Side-chain changes in a nanobody against an Oscillospiraceae redox disulfide domain protein

The target was the Hydrid cluster protein-associated redox disulfide domain protein from Oscillospiraceae, possibly a single domain of it.

Target sequence: MDFKVTEDTIIGDIMDADETTAEYFLEMGMHCLFCPSSRGETVAQACEVHGVDPKELIAKLNAHFAG

Starting nanobody, numbered sequentially along the chain: EVQLQASGGGLVQAGGSLRLSCAASGRLSDFLFIAWFRQAPGKEREFVTAIVLRNGTTSYTDSVKGRFTISRDNAKNTVYLEMNSLKPEDTAVYYCATLGRSGRRRGGGFMERMYWGQGTQVTVSS

Predicted complex (target, then binder):
Amino acid sequence: MDFKVTEDTIIGDIMDADETTAEYFLEMGMHCLFCPSSRGETVAQACEVHGVDPKELIAKLNAHFAG
Amino acid sequence: EVQLQASGGGLVQAGGSLRLSCAASGRLSDFLFIAWFRQAPGKEREFVTAIVLRNGTTSYTDSVKGRFTISRDNAKNTVYLEMNSLKPEDTAVYYCATLGRSGRRRGGGFMERMYWGQGTQVTVSS
């Protein structure tokens, strides 16, 4: 997997790369993935809205893409 | 083909309790999560709660935290939503939805790619 997530990565691009990443967002308590208006948010923006540490989510997502 | 069946709705007085069921057509381990949504008249369908089926982690929208509990029974391939301290604002049609591990349903937005069960009506009277 060559996809890499950073704080600037757009939520919609992550979901388009692999929609199975939805479970990691849900593990963090982030349900913004269910709102069309949230697709354009960066990881940092979405995490701020939900009070989530973006470093923790990024680590989960990149571990997923590494396999 | 994925099929979900939501049931257990009804009429209850404020402060009361109901338990909804979402029965799946296959093993729960074949799905990433089961989520409950609700839709009140004239409003958009909104997220209520979800359970991640890999490890059982749950999440809740703020308005239901402490009152609703999501759980699962892998032997029955069923997810439950236990609703306590119900309020008139909880009145809605409740739906369960899921996404398979393969994500086979392509096209459209994420919400359209999920598999949705038929809804069950919950009415909370004052």
């Amino acid at each position: 997997m060559d996809f890499k997530v950073t704080e600037d990565t757009i939520i919609g691009d992550i979901m388009d790369a692999d929609e199975t990443t939805a479970e990691y967002f849900l593990e963090m308590g982030m349900h913004c993935l269910f709102c069309p208006s949230s697709r354009g948010e960066t990881v940092a923006q979405a995490c701020e809205v939900h009070g989530v540490d973006p470093k923790e989510l990024i680590a989960k997502l990149n571990a997923h893409f590494a396999g | 083909e994925v099929q979900l069946q939501a049931s257990g709705g009804g009429l209850v007085q404020a402060g009361g309790s109901l338990r909804l069921s979402c029965a799946a057509s296959g093993r729960l381990s074949d799905f990433l999560f089961i989520a409950w949504f609700r839709q009140a008249p004239g409003k958009e369908r909104e997220f209520v709660t979800a359970i991640v089926l890999r490890n059982g982690t749950t999440s809740y929208t703020d308005s239901v935290k402490g009152r609703f509990t999501i759980s699962r029974d892998n032997a029955k391939n069923t997810v439950y939503l236990e609703m306590n301290s119900l309020k008139p604002e909880d009145t809605a049609v409740y739906y369960c939805a899921t996404l398979g591990r393969s994500g086979r349903r392509r096209g459209g937005g994420f919400m359209e790619r999920m598999y949705w069960g038929q809804g069950t009506q919950v009415t909370v009277s004052s």

All structures and effects described here came from comparing computed models of the complex, and none was measured.

The first step put serine in place of Gly103, a CDR3 residue that only grazed the target's Glu19. Predicted binding was unchanged. Serine made equally faint contact, and the starting design remained the parent sequence, the one on which further changes were made.

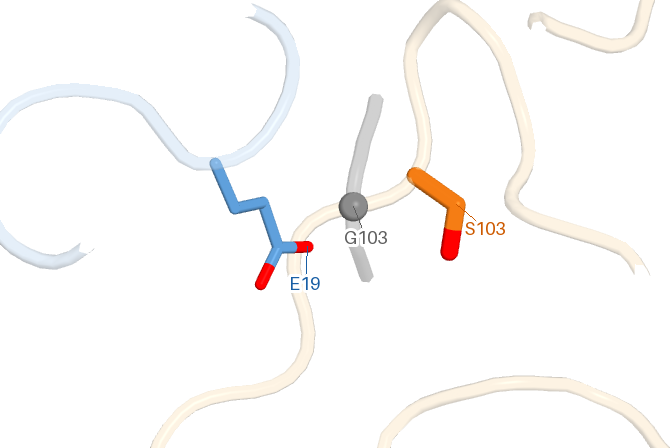
Serine in place of Gly103 near target Glu19, with the old residue gray, the new one orange and the target's residues blue. Throughout, dashed lines are the polar contacts of just the one model drawn; the text follows the consensus of the predictions, so the two can differ.

The second step placed valine at Phe110 in CDR3, whose ring lay against target Met15, Ala22, Leu33 and Phe34. The change was predicted to be tolerated but was not kept. Valine missed Ala22 while reaching the others, and nanobody Arg113 gained a salt bridge to target Asp16. A smaller nonpolar side chain apparently sufficed for this hydrophobic patch.

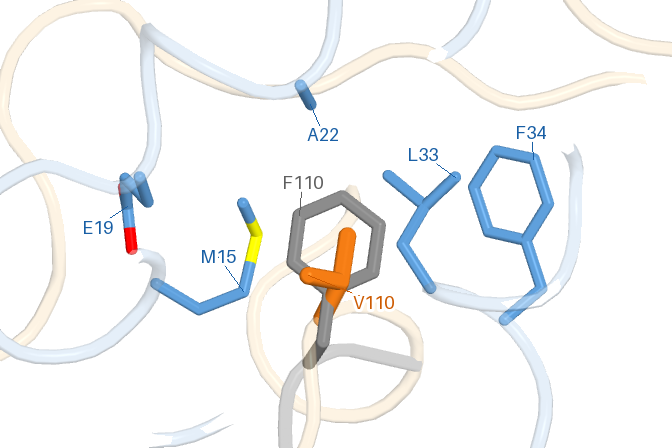
Valine in place of Phe110, with target Met15, Glu19, Ala22, Leu33 and Phe34.

Valine at 110 was next combined with leucine in place of Phe33 in CDR1 and, in CDR2, methionine for Ala50 and isoleucine for Ser59. Phe33 had rested on target Leu26 and Phe34, Ala50 had touched Leu26, and Ser59 had brushed Leu26 and Gly29. The variant was expected to be a far weaker binder, and it could not be placed reliably on the target. Since valine alone was tolerated, the other changes or their combination were probably responsible.

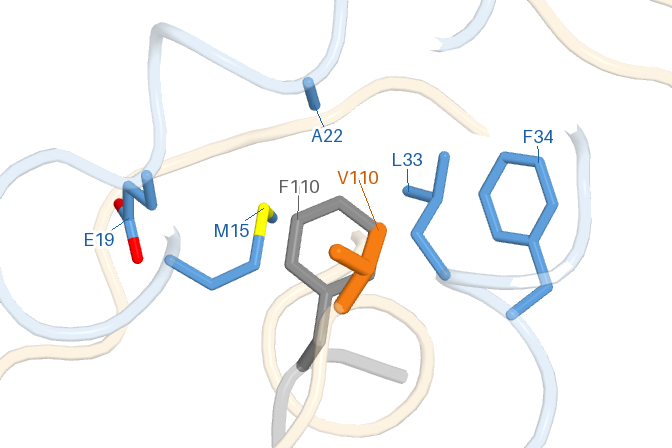
Valine in place of Phe110, laid onto the parent's pose, with target Met15, Glu19, Ala22, Leu33 and Phe34.

Proline then replaced Gly100, a CDR3 residue with no consistent target contact. Predicted binding improved, and this variant became the parent sequence. Proline made no steady contact either, so the contacts did not explain the gain. Its ring restricts backbone rotation and may have steadied the loop.

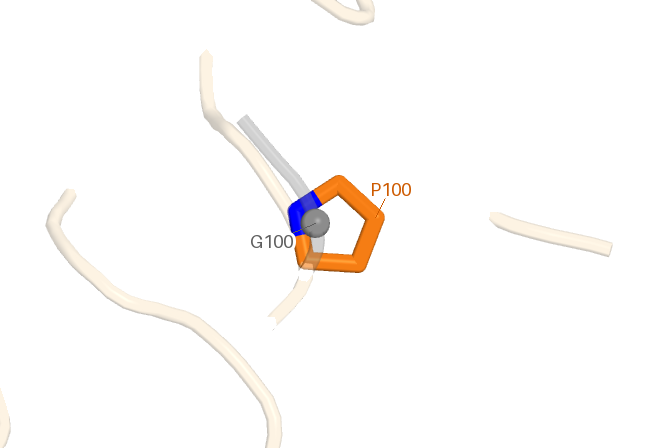
Proline in place of Gly100, with no target residue near enough to be drawn.

The fifth step put lysine in place of Phe110, which in this parent touched target Met15, Glu19, Ala22, Leu33 and Phe34. The change was predicted to be damaging and was dropped. The nanobody shifted, lysine found no stable partner, and its Arg104 and Arg113 lost their salt bridges to target Glu19. A charged group probably suited the largely nonpolar patch poorly.

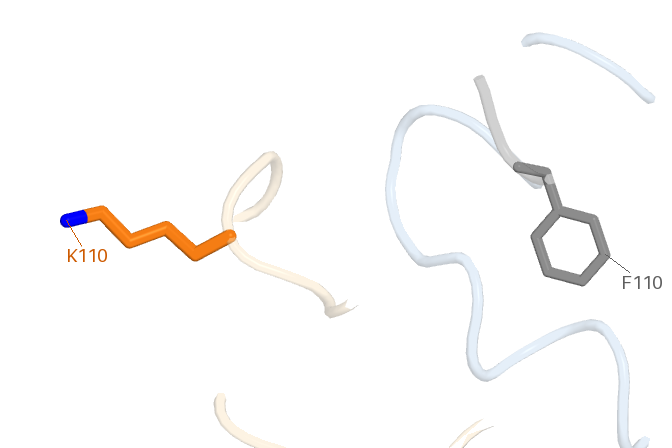
Lysine in place of Phe110, with the parent laid onto the new pose and no target residue near enough to be drawn.

Leucine was then tried in place of Phe110, facing the same patch. Predicted binding stayed about level, and the parent was retained. Leucine held only target Leu33 and Phe34, while the nanobody's Phe47 reached target Leu26 and its Arg104 reached Thr20. As with valine, nonpolar character seemed to matter more than an aromatic ring.

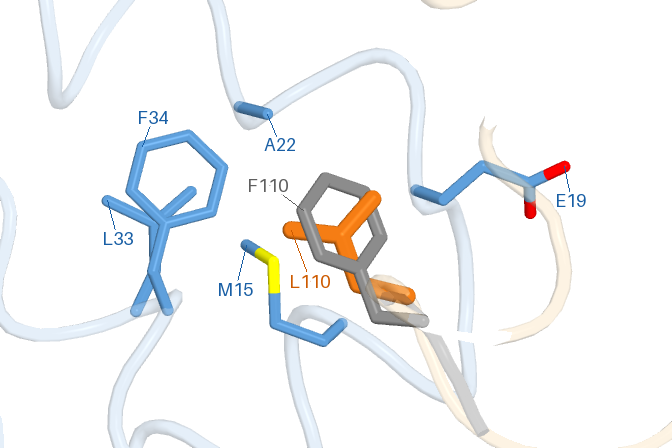
Leucine in place of Phe110, with target Met15, Glu19, Ala22, Leu33 and Phe34.

The seventh step joined leucine at 110 with aspartate for Leu32 and isoleucine for Phe33 in CDR1, and leucine for Asn55 in CDR2. On the target, Leu32 had touched Thr20 and Glu23, Phe33 had covered Leu26 and Phe34, and Asn55 had hydrogen-bonded to Glu27. Predicted binding was greatly reduced, and no dependable model of the complex emerged. Placing aspartate near an acidic surface, removing the ring or losing the hydrogen bond could each have contributed.

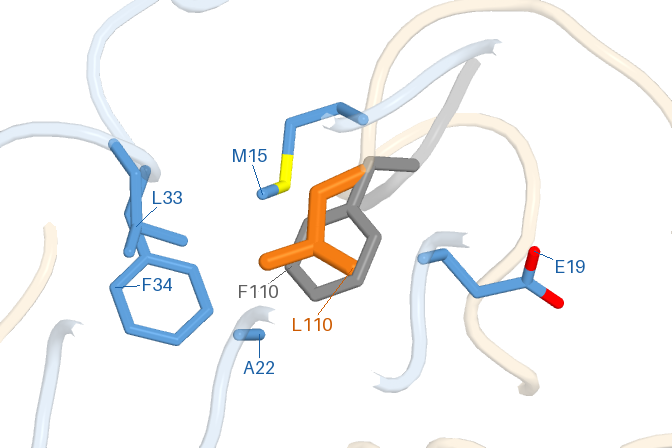
Leucine in place of Phe110, one of this step's changes, with target Met15, Glu19, Ala22, Leu33 and Phe34.

Threonine next replaced Val52, which sat in CDR2 against target Leu26 and Glu27. This was predicted to be tolerated, though it was not adopted. Threonine, similar in shape to valine, kept both contacts. Nearby, nanobody Ala50 lost touch with target Leu26, and Asn55 exchanged its hydrogen bond to Glu27 for simple packing.

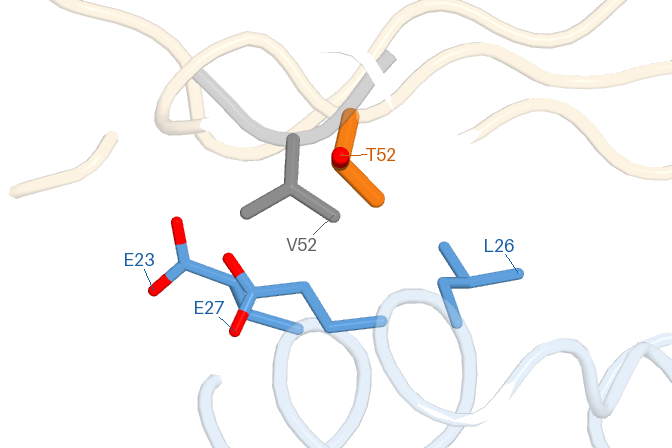
Threonine in place of Val52, with target Glu23, Leu26 and Glu27.

The ninth step altered CDR3 with serine for Gly103, aspartate for Gly109, leucine for Phe110 and histidine for Arg113. Neither glycine had a steady contact, Phe110 covered the hydrophobic patch, and Arg113 formed a salt bridge with target Glu19. The variant was expected to be a stronger binder and became the parent sequence. Ser103 and His113 both packed against and hydrogen-bonded to target Glu19, which nanobody Arg104 released. Leu110 touched target Glu19, Leu33 and Phe34, and Asp109 grazed Pro36. The new hydrogen bonds may have helped, but no single change could be credited, and serine and leucine had each been neutral alone.

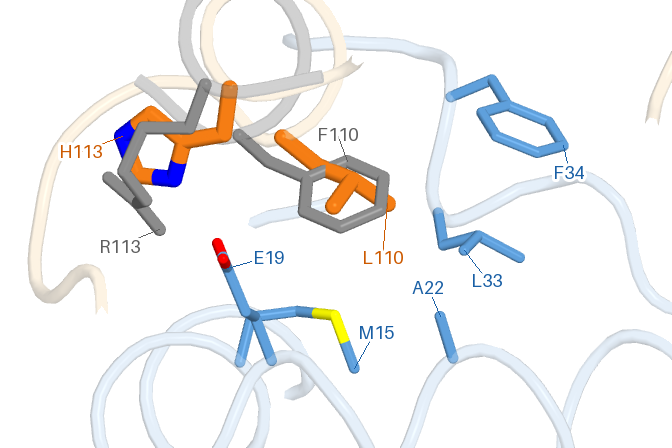
Leucine in place of Phe110 and histidine in place of Arg113, with target Met15, Glu19, Ala22, Leu33 and Phe34.

Methionine was then put in place of Leu32, which lay against target Thr20 and Glu23. Predicted binding was reduced, so leucine stayed. Methionine kept the same partners, and the backbones of nanobody Gly107 and Gly108 gained hydrogen bonds to target Asp16 and Arg39, respectively. These contacts did not account for the loss.

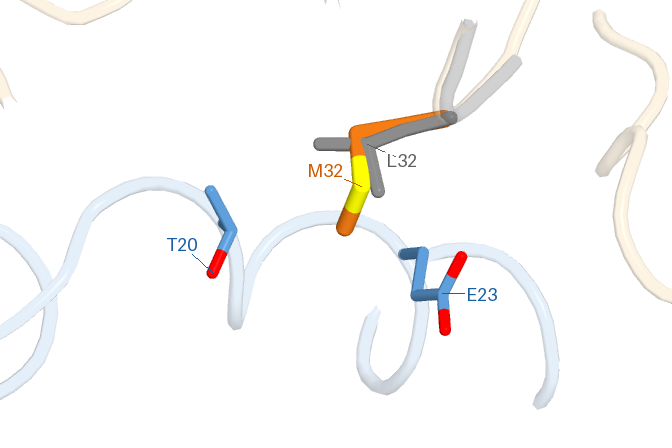
Methionine in place of Leu32, with target Thr20 and Glu23.

In the eleventh step, isoleucine replaced Thr57, a CDR2 residue resting on target Glu27. Predicted binding was essentially unchanged, as was the parent sequence. Isoleucine also rested on Glu27, suggesting that the hydroxyl was dispensable, although nanobody Ser103 stopped packing against target Glu19.

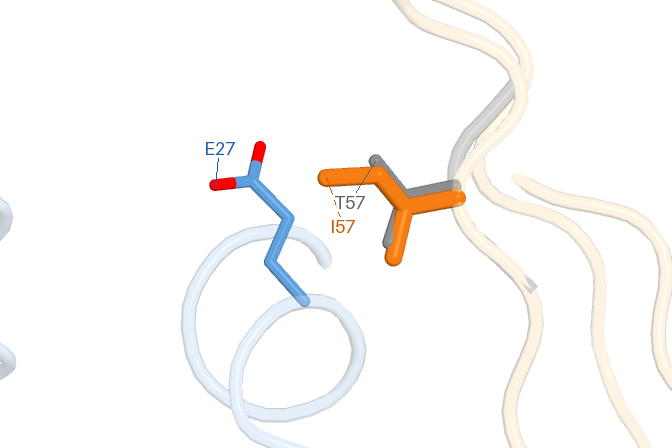
Isoleucine in place of Thr57, with target Glu27.

Methionine next took the place of Arg106 in CDR3, which lightly touched target Asp16 and Ala17. The change was predicted to be neutral and was left out. Methionine only skimmed Asp16, so the positive charge probably contributed little in this parent.

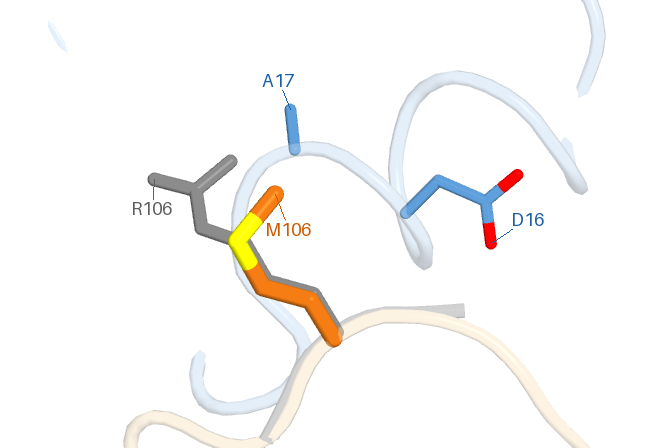
Methionine in place of Arg106, with target Asp16 and Ala17.

The thirteenth step introduced aspartate for Ser59 and, in CDR3, leucine for Arg101, threonine for Ser103 and threonine for Asp109. Ser59 had brushed target Leu26 and Gly29, Arg101 had formed a salt bridge with Glu23, Ser103 had bonded to Glu19, and Asp109 had grazed Pro36. The set was predicted to be damaging and was discarded. Asp59 packed against target Gly29 and His31, hydrogen-bonding to the latter, Thr103 kept the bond to Glu19, and Thr109 settled on Pro36. However, Leu101 merely approached target Thr20, and nanobody Val52 left Leu26. The lost salt bridge was a plausible cause, though it was not tested alone.

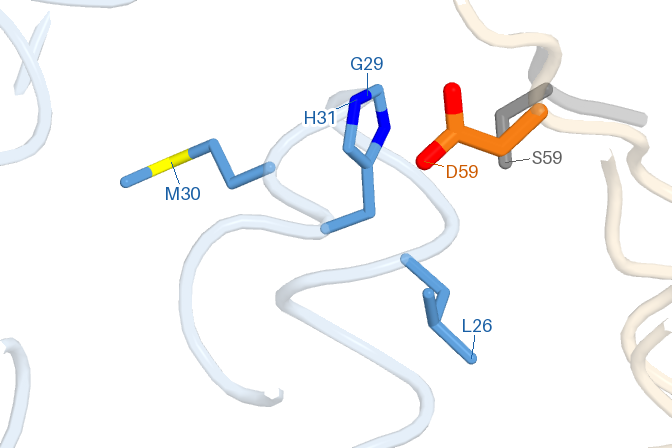
Aspartate in place of Ser59, with target Leu26, Gly29, Met30 and His31.

Valine was then tried in place of Thr57, beside target Glu27. It was predicted to be tolerated, and threonine was retained. Valine preserved the contact, as isoleucine had, so any of these branched side chains seemed adequate.

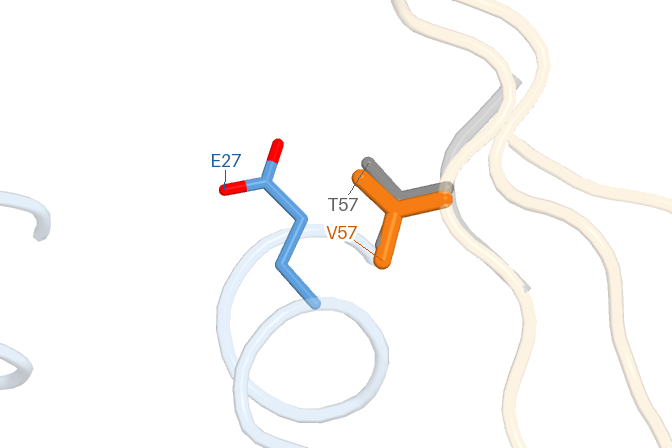
Valine in place of Thr57, with target Glu27.

The fifteenth step put arginine in place of Leu110, which touched target Glu19, Leu33 and Phe34. This variant was expected to be a weaker binder and was set aside. Arginine left those partners for target Met15 and came close to the positively charged Arg39. Lost hydrophobic packing and repulsion probably outweighed new backbone hydrogen bonds from nanobody Arg105 and Gly107 to target Glu19 and Asp16.

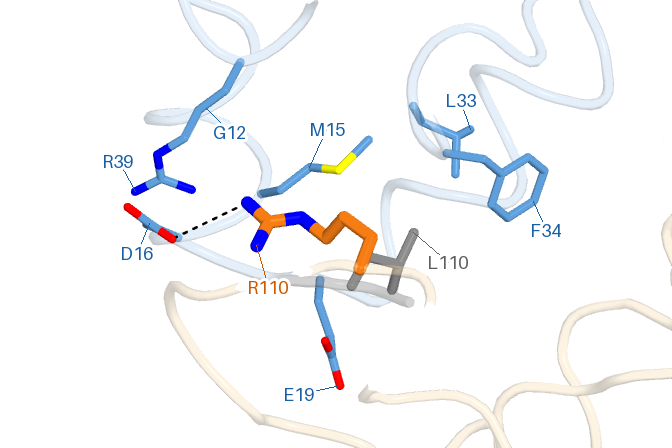
Arginine in place of Leu110, with target Gly12, Met15, Asp16, Glu19, Leu33, Phe34 and Arg39.

Tryptophan next replaced both Leu32 and Phe33, along with proline for Thr57 and asparagine for Arg101. Leu32 had touched target Thr20 and Glu23, Phe33 had covered Leu26 and Phe34, Thr57 had met Glu27, and Arg101 had paired with Glu23. Predicted binding fell sharply, and the parent stood. Trp33 extended its contacts to target Ala22 and Glu23, and Pro57 stayed on Glu27, but Trp32 made only slight contact and Asn101 had no steady partner. Extra bulk in CDR1 or the missing salt bridge may have been responsible.

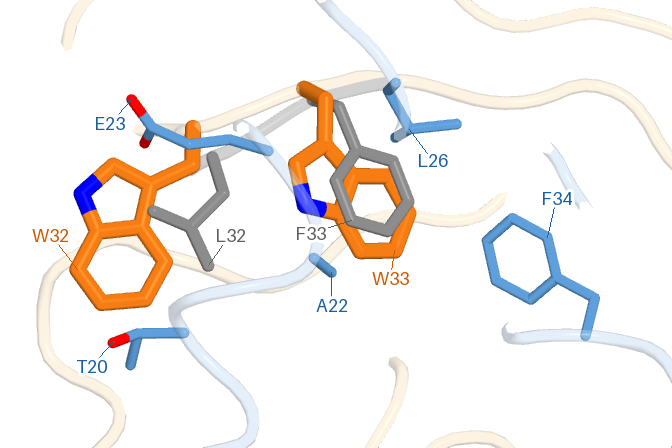
Tryptophan in place of Leu32 and Phe33, with target Thr20, Ala22, Glu23, Leu26 and Phe34.

The seventeenth step put alanine in place of Leu32, trimming the side chain that lay against target Thr20 and Glu23. The change was predicted to be advantageous and entered the parent sequence. Alanine scarcely reached either residue, but nanobody Val52 now packed against Glu23 and Leu99 against Thr20. The smaller residue may have let these others settle closer to the target helix. A backbone hydrogen bond from nanobody Gly107 to target Asp16 also formed, but it had appeared in predicted weaker binders too.

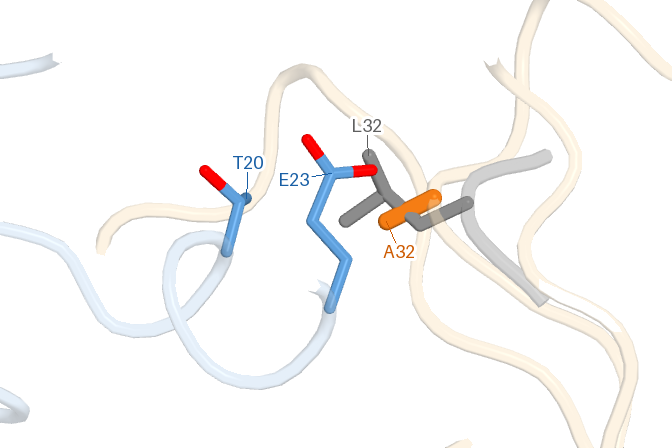
Alanine in place of Leu32, with target Thr20 and Glu23.

Tyrosine then replaced His113, which packed against and hydrogen-bonded to target Glu19. The variant was expected to be a much weaker binder, so histidine stayed. Tyrosine hardly touched Glu19, nanobody Arg106 lost a hydrogen bond to the backbone of target Asp16, and Asp109 came away from Pro36. Unlike histidine or flexible arginine, the long rigid side chain perhaps could not aim its polar group at the glutamate.

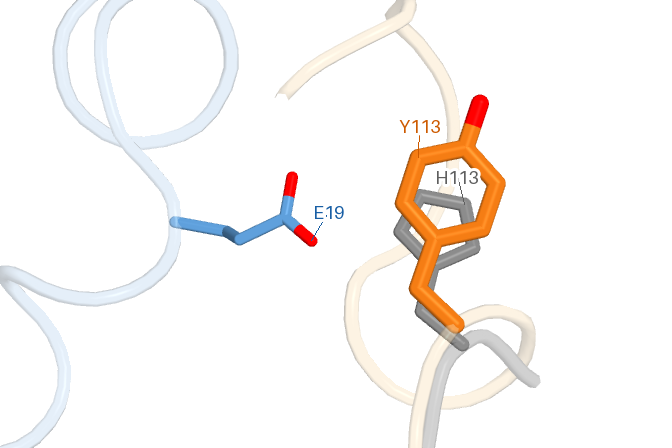
Tyrosine in place of His113, with target Glu19.

In the nineteenth step, phenylalanine replaced Ala50, which sat against target Leu26. This was predicted to be severely damaging and was not kept. The ring still touched Leu26, but nanobody Phe47 lost its own contact there, and Val52 withdrew from target Glu23. The site was probably too tight for a large side chain, even a hydrophobic one.

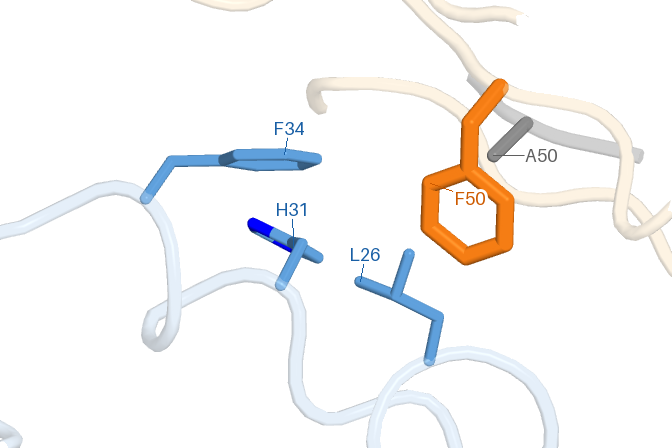
Phenylalanine in place of Ala50, with target Leu26, His31 and Phe34.

The best design was therefore that of the seventeenth step, carrying Ala32, Pro100, Ser103, Asp109, Leu110 and His113. It was expected to be a far stronger binder than the starting nanobody, although its modelled interface was only moderately certain.

Final sequence: EVQLQASGGGLVQAGGSLRLSCAASGRLSDFAFIAWFRQAPGKEREFVTAIVLRNGTTSYTDSVKGRFTISRDNAKNTVYLEMNSLKPEDTAVYYCATLPRSSRRRGGDLMEHMYWGQGTQVTVSS

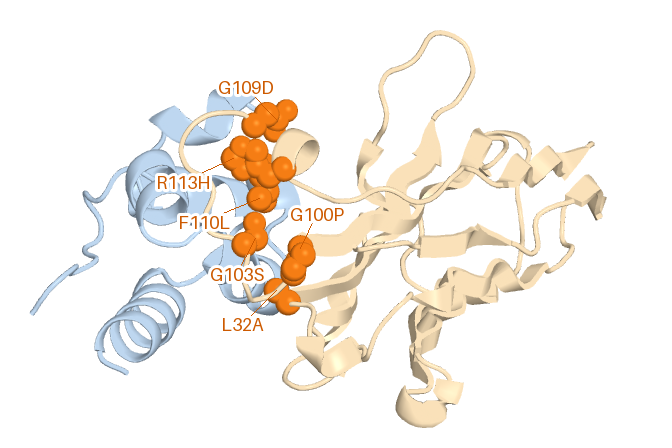
The whole final complex, with the target pale blue, the nanobody pale orange and the side chains that differ from the start as orange spheres.

Overall, the predictions favored nonpolar cover for target Leu26, Leu33 and Phe34, supplied by nanobody Phe33, Met111, Met114, framework Phe37 and Phe47, and a hydrophobic residue at 110. Around this core, they favored polar partners for the target's acidic residues: Ser103 and His113 for Glu19, Arg54 for Glu23 and Glu27, Arg101 for Glu23, and Arg104 for Asp18. They also favored proline at nanobody position 100 and small side chains at 32 and 50, while 52, 57 and 106 accepted the substitutes tried singly. They argued against positive charge at 110, methionine at 32, phenylalanine at 50 and tyrosine at 113. Every variant that replaced Phe33 or Arg101 was also predicted to bind more weakly, though always in company with other changes.